# Side-chain substitutions in a minibinder against a RelE/ParE toxin

The target is a RelE/ParE family toxin from an alphaproteobacterial type II toxin-antitoxin system.

Target sequence: MRIIYLPSTKADLRWFRQYYTRHFPEGQKRAREHYYAAVIMLSENPYSGKAIEMGEARELAIPRTPFSLVYAIRNGQIEIIRLWDGRADRSFLDIR

Starting binder: MSLLRKILLEIQKELPDPDPNKTSEENVEEVKKIIKELKDSKFKNVTEEDFEEFVQVLSPFYQ

Structure prediction before any mutation:
């Protein structure tokens, strides 16, 4: 299934890169690899994420990271809404 | 696991870390070039549509 990234993810991806570059530079390549493995697995298994209470959104954890992919399935496509840092206050999760 | 997913998993291992001295546009173009080179050298059964999907999946990390 085709994946598109909504504009809301741009700042999230920047934070992901900065987090690993600044705090865990020795793990940066592995974190990127886990991120890609999760995105690629999602493209083959669109419903593998757990349903969350906000609309038709789903959440798929990225293994060995505190991050998750927040997405919806719309018009036969996967729309990635957020790359969510699971350590942040959940009340600030904005699903558009 | 599909063949397309296996190819993507191999390609992503070859991608560089983003270069902080380059713009987002420059990093994305470098990634596209690497994907194209890998497709042409190792994965000759990959279509132009598949290449576009590889870029769509892999390039947003660098924006």
């Amino acid at each position: 299934m085709r994946i598109i990234y909504l504009p809301s993810t741009k700042a999230d991806l920047r934070w992901f890169r900065q987090y690993y570059t600044r705090h865990f530079p020795e793990g940066q390549k592995r974190a990127r690899e886990h991120y890609y493995a999760a995105v690629i697995m999602l493209s083959e298994n669109p419903y593998s994420g757990k349903a969350i209470e906000m609309g038709e959104a789903r959440e798929l954890a990225i293994p060995r990271t505190p991050f998750s992919l927040v997405y919806a399935i719309r018009n036969g496509q996967i729309e990635i809404i957020r790359l969510w840092d699971g350590r942040a206050d959940r009340s600030f999760l904005d699903i558009r | 696991m599909s063949l397309l997913r296996k190819i993507l998993l191999e390609i992503q291992k070859e991608l560089p870390d983003p270069d902080p001295n380059k713009t987002s546009e420059e990093n994305v173009e470098e990634v596209k070039k690497i994907i194209k080179e890998l497709k042409d050298s190792k994965f000759k059964n990959v279509t132009e549509e598949d290449f576009e999907e590889f870029v769509q999946v892999l390039s947003p990390f660098y924006q």

All structures and binding outcomes here come from computed predictions of the interface, and none is measured.

## The helices and loops around target Tyr36

The first candidate, Q12M in binder helix 1, is a poorer predicted binder than the starting design. Gln12 lies against target Glu33 and Tyr36, whereas methionine keeps only Tyr36, and binder Leu9 loses its packing too. A polar amide probably suits the acidic neighbor better.

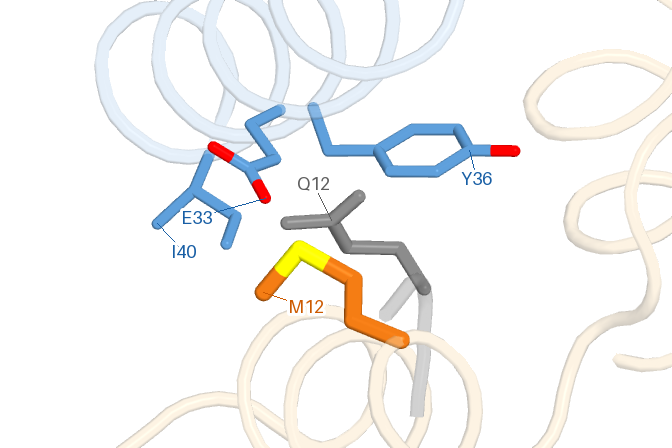
Q12M beside target Glu33, Tyr36 and Ile40, with the old side chain gray, the new one orange and target residues blue. Throughout, dashed lines are the polar contacts of just the one model drawn; the text counts only contacts that most of the models share.

With L15A, in the loop after helix 1, predicted affinity decreases. Leu15 covers target Tyr36 and makes a backbone hydrogen bond to target Arg32. Alanine holds neither and the binder shifts, suggesting that a methyl group is too small to anchor this spot.

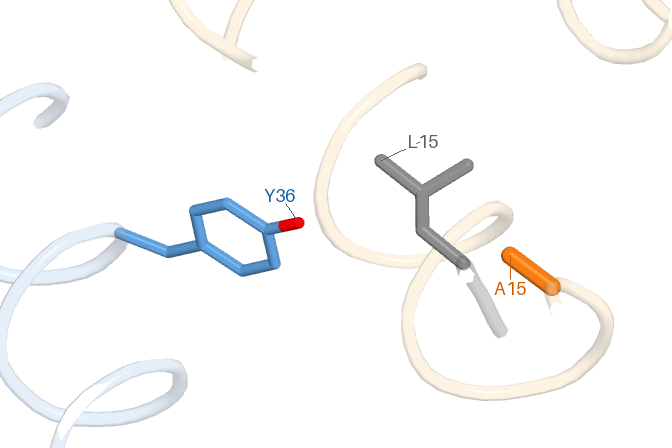
L15A with target Tyr36.

V57W, in helix 3, makes the modelled interaction much weaker. Valine only brushes the target, while tryptophan presses against its Ile3, Val39, Ile40 and Ser43. Binder Ser2, Arg5 and Leu15 each lose a contact, so the bulky ring may gain its packing at the expense of the wider fit.

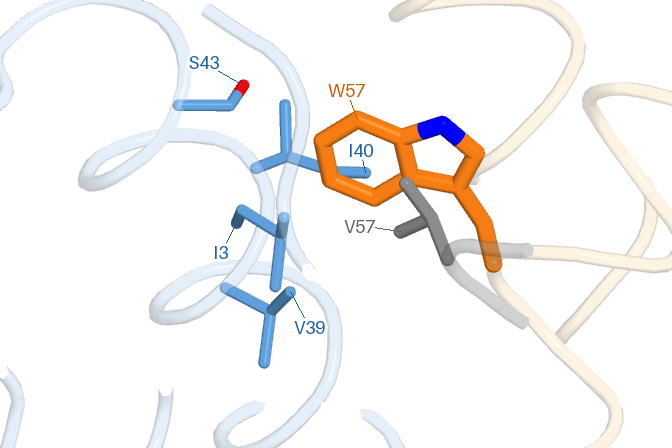
V57W among target Ile3, Val39, Ile40 and Ser43.

Back in the loop, L15I is computed to be unfavorable. As with alanine, the contacts with target Arg32 and Tyr36 go and the binder moves. Isoleucine matches leucine in size and hydrophobicity, so this arrangement seems to depend on leucine's shape.

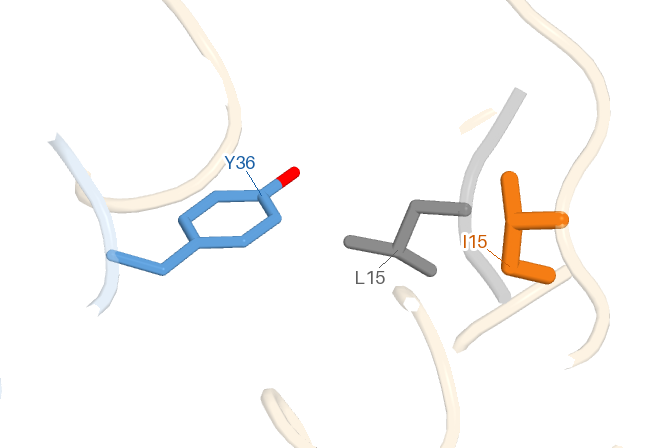
L15I next to target Tyr36.

Pairing D17P in that loop with F61S in the C-terminal tail leaves the candidate far less likely to bind, by the model. No reliable placement emerges. Proline cannot make Asp17's salt bridge to target Arg32, and serine cannot reproduce Phe61's packing among target Phe16, Tyr35 and Tyr36. Either loss could be responsible.

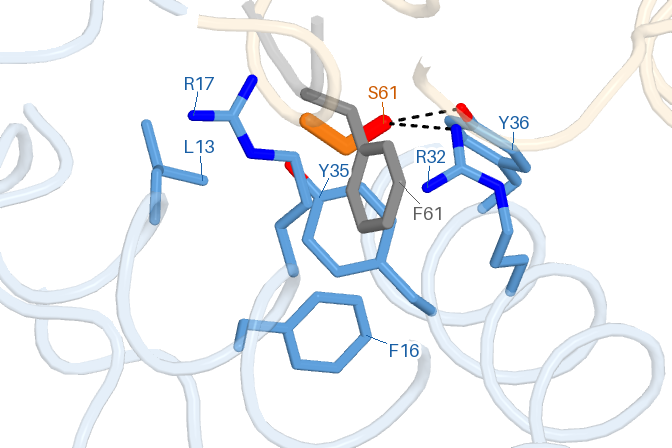
F61S with target Phe16, Arg17, Arg32, Tyr35 and Tyr36.

## Helix 2 and the loops near target Arg17 and Arg32

N27Q, in helix 2, increases predicted affinity and replaces the starting design as the current lead. Asn27 has no consistent contact, and the longer glutamine just grazes target Arg17. The binder, however, resettles: its Leu8 meets target Tyr36, its Pro18 meets target Gln28, and its Lys22 forms a backbone hydrogen bond with target Arg17. The gain plausibly comes from this repositioning, despite some lost helix 1 contacts.

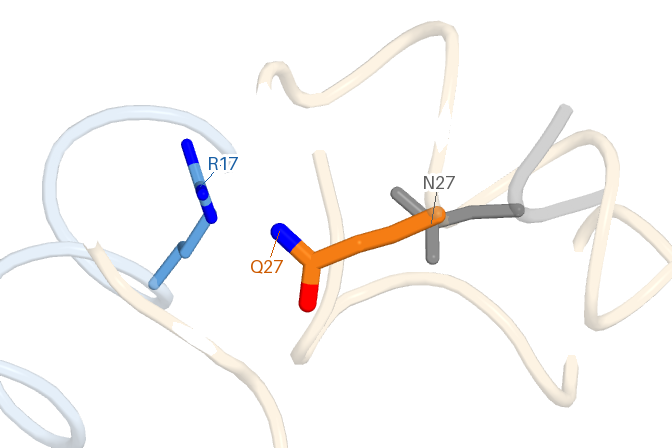
N27Q near target Arg17.

On this new background, the tail substitutions Y62F and Q63E sharply decrease predicted affinity. Without the hydroxyl, residue 62 trades its hydrogen bond to target Arg32 for a backbone one to target Arg17. Residue 63 stays against target Leu13 but now brings a charge to that nonpolar surface. The two effects cannot be separated.

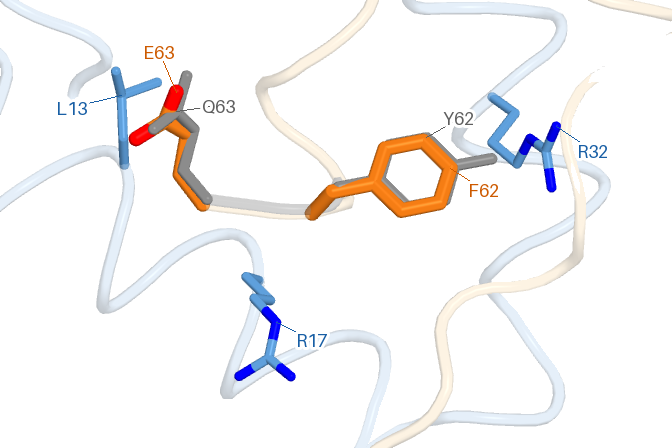
Y62F and Q63E with target Leu13, Arg17 and Arg32.

P16L in the loop and S24R in helix 2 give a much poorer predicted binder. Both original residues only skim the target. Leu16 adds a backbone hydrogen bond to target Arg32, but Arg24 sets a positive charge beside target Arg17, which loses its bond to binder Lys22. Repulsion is a reasonable suspect, as is the loss of proline's rigidity.

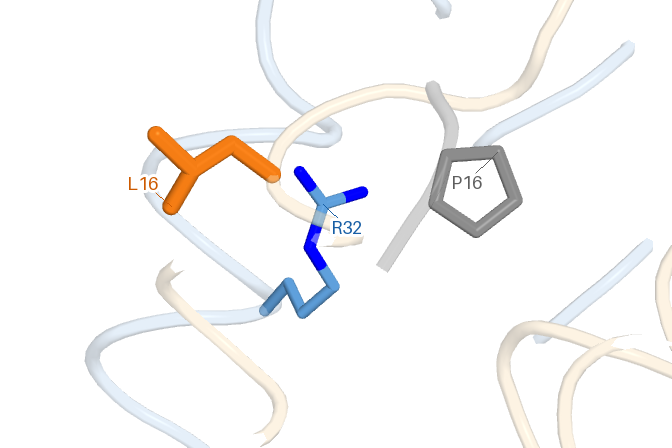
P16L near target Arg32, with the old binder superposed on the new pose.

Y62R, alone in the tail, is computed to be strongly unfavorable. Tyr62 hydrogen-bonds to target Arg32, whereas the variant has no dependable docking. The surrounding target surface is rich in arginine and probably resists another positive charge.

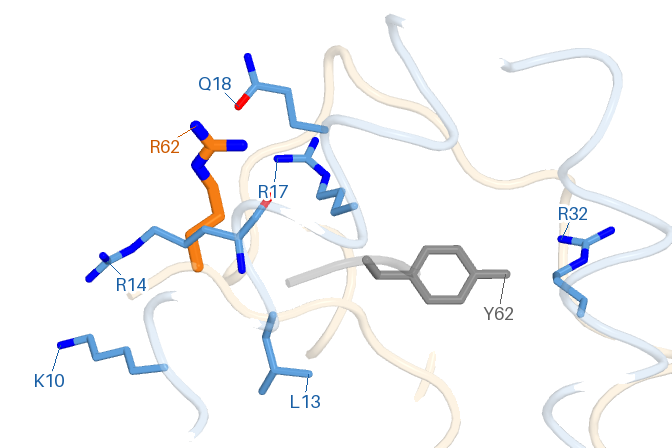
Y62R overlaid on the earlier pose, near target Lys10, Arg14, Arg17 and Arg32.

The modelled interaction gets far weaker with D17E in the loop plus Q56I in helix 3. In the current lead, Asp17 pairs with target Arg32, and Gln56 rests on target Tyr5 while hydrogen-bonding to its backbone. Glutamate changes the reach of the charge and isoleucine removes the amide, but the complex is too uncertain to show which matters.

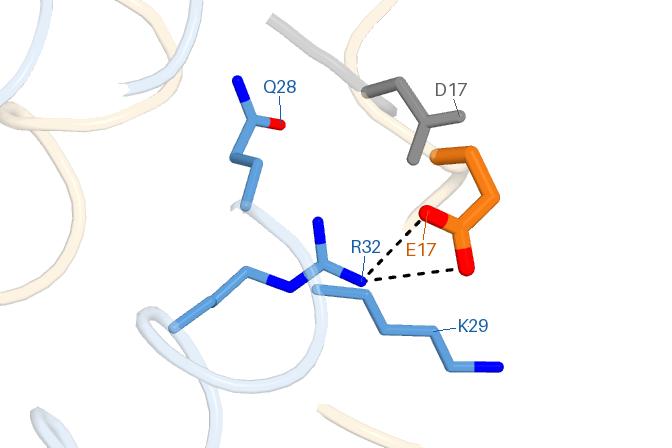
D17E with target Gln28, Lys29 and Arg32.

D19H, also in the loop, lowers predicted affinity. Asp19 makes a backbone hydrogen bond with target Arg17, which histidine hardly reaches. The acid may help hold the loop against this basic patch.

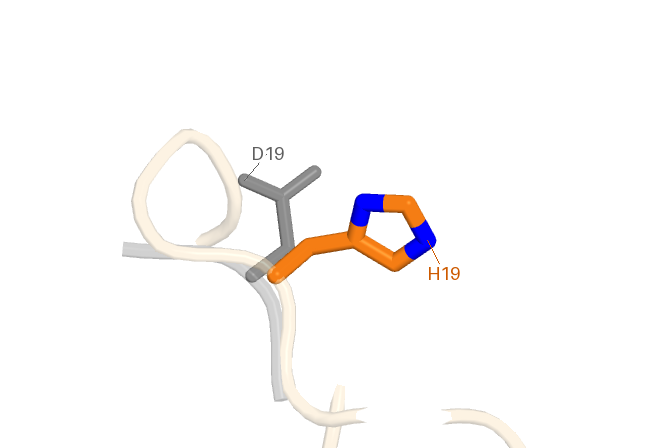
D19H, with no target residue near enough to be drawn.

Combining L15I in the loop with L58Y in helix 3 makes binding much less likely, by the model. Leu15 now only grazes the target, while Leu58 leans on target Tyr36. A larger, more polar ring might crowd that contact, but the variant cannot be placed with confidence and neither substitution is isolated here.

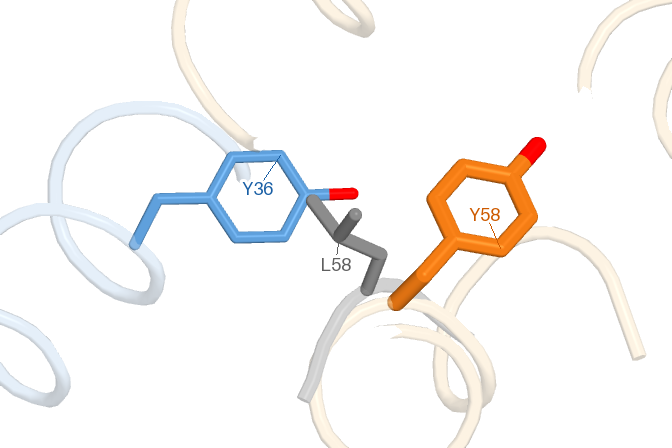
L58Y beside target Tyr36.

F61A with Q63D, both in the tail, causes a large drop in predicted affinity. Phe61 nestles among target Phe16, Tyr20, Gln28, Ala31, Arg32 and Tyr35, and binder Gln63 touches target Leu13. As in the earlier candidate lacking this ring, no trustworthy complex results. An emptied pocket would explain both, though each carries a second substitution.

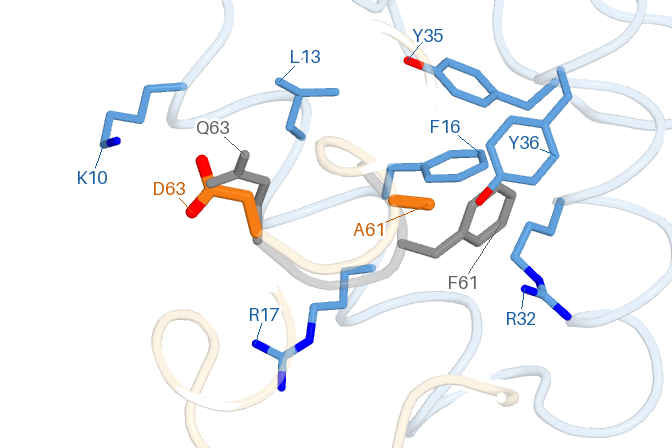
F61A and Q63D with target Leu13, Phe16, Arg32 and Tyr35.

## Helices 1 and 3 against the nonpolar face

In helix 1, L4S and R5F together are computed to be highly unfavorable. Serine gives up Leu4's light touch on target Ile3, Val39 and Ser43, while phenylalanine keeps Arg5's packing on target Ile40 without the charge. Binder Leu8 also leaves target Tyr36, hinting that the helix sits less well.

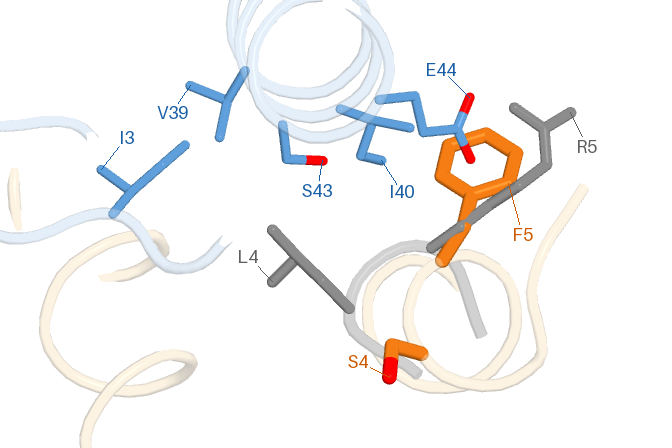
L4S and R5F with target Ile3, Val39, Ile40, Ser43 and Glu44.

L8I, a turn along the same helix, strengthens the modelled interaction and is carried forward. Both isomers lie against target Tyr36 and Ile40, and binder Leu58 gains a backbone hydrogen bond to that tyrosine. Branching nearer the backbone may fit this hydrophobic patch more neatly.

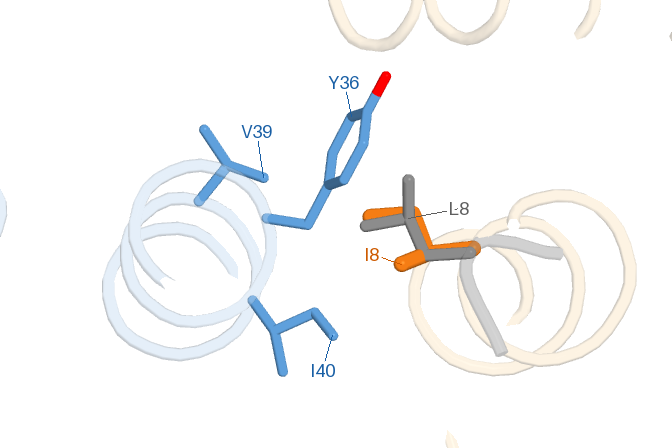
L8I with target Tyr36, Val39 and Ile40.

R5K in helix 1 and P60V in helix 3 yield a better predicted binder, which becomes the current lead. Lysine preserves the packing on target Ile40 and the salt bridge that arginine by now makes with target Glu44. Valine retains proline's contacts with target Leu13, Phe16 and Tyr35 and adds Tyr5. Meanwhile binder Asp17 switches from target Arg32 to Lys29. Fuller nonpolar packing is an attractive explanation, but the credit belongs to the pair.

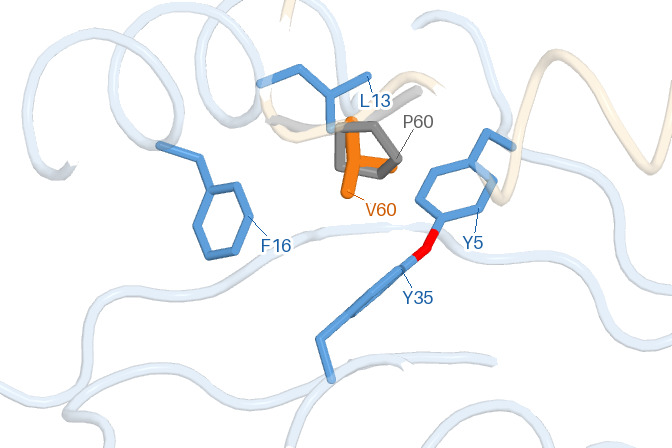
P60V among target Tyr5, Leu13, Phe16 and Tyr35.

## Around target Arg17, Arg2 and Gln28

S24A, in helix 2, leaves predicted affinity essentially unchanged, so serine stays. Either small side chain makes only glancing contact with target Arg17, suggesting that the hydroxyl contributes little.

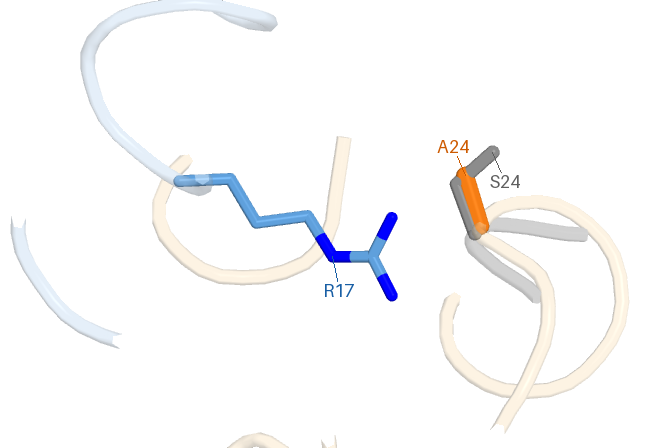
S24A near target Arg17.

With E53F and L58M in helix 3, the modelled interaction becomes much weaker. Glu53 forms a salt bridge with target Arg2 and a hydrogen bond to the backbone of target Ile3; phenylalanine merely rests on Ile3. Methionine maintains Leu58's contact with target Tyr36, but binder Lys5 and Asp17 lose their salt bridges. The missing carboxylate looks the likelier cause, although it is not tested alone.

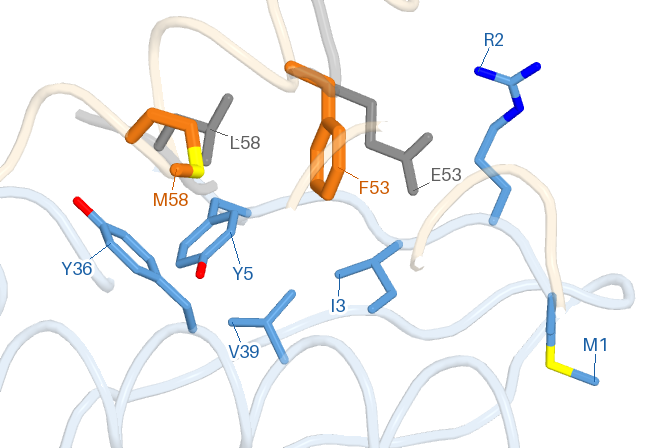
E53F and L58M with target Arg2, Ile3, Tyr5 and Tyr36.

The loop substitution P18H produces a far poorer predicted binder. Histidine keeps proline's packing on target Thr21 and Gln28 and even hydrogen-bonds to the latter, while binder Pro20 slips off Thr21. These contacts hardly explain so large a decline; proline may be needed to shape the loop.

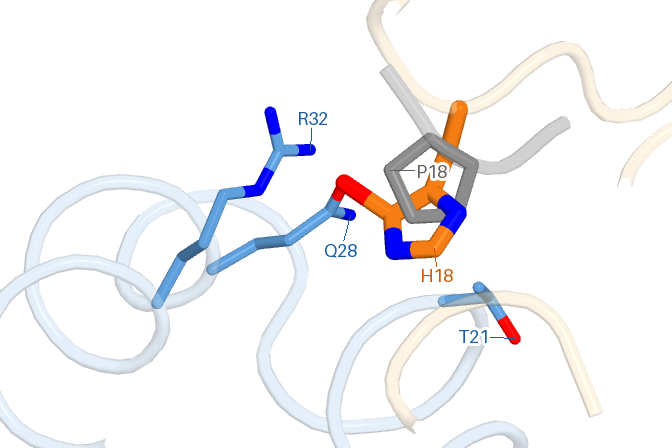
P18H with target Thr21, Gln28 and Arg32.

## The whole interface

The best design carries R5K, L8I, N27Q and P60V. It is a far better predicted binder than the start, with a confidently modelled interface.

Final binder: MSLLKKIILEIQKELPDPDPNKTSEEQVEEVKKIIKELKDSKFKNVTEEDFEEFVQVLSVFYQ

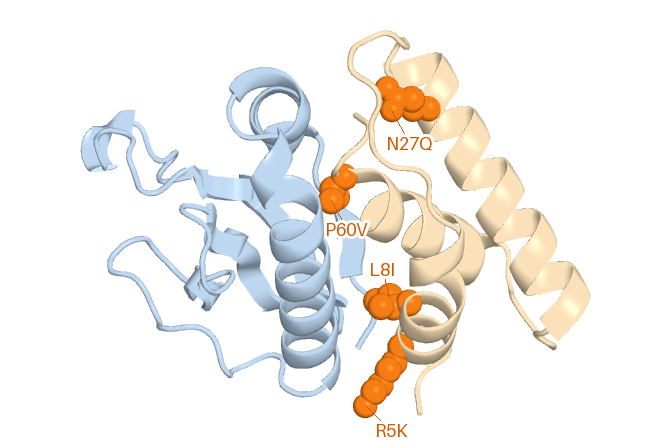
The final complex, with the target pale blue, the binder pale orange and side chains that differ from the start as orange spheres.

The predictions favor a nonpolar center of closely fitted side chains. Binder Ile8 and Leu58 meet target Tyr36, binder Val57 covers target Ile3 and Val39, and binder Val60 and Phe61 fill the region around target Phe16 and Tyr35. Compact branched residues suit positions 8, 57 and 60, while 61 appears to need its ring.

Around this center, they favor complementary charges: binder Lys5 for target Glu44, binder Asp17 for target Lys29, and binder Glu49, Asp50 and Glu53 for target Arg2. They also favor keeping the binder's glutamines at 12, 27 and 56, along with Pro18, Asp19 and Tyr62, although the evidence for positions 5, 17, 53, 56, 58, 60 and 61 comes from paired substitutions.

By the model, the things to avoid are tryptophan's bulk at 57, shrinking or reshaping Leu15, positive charge near target Arg17, and nonpolar replacements for side chains that hydrogen-bond to the target.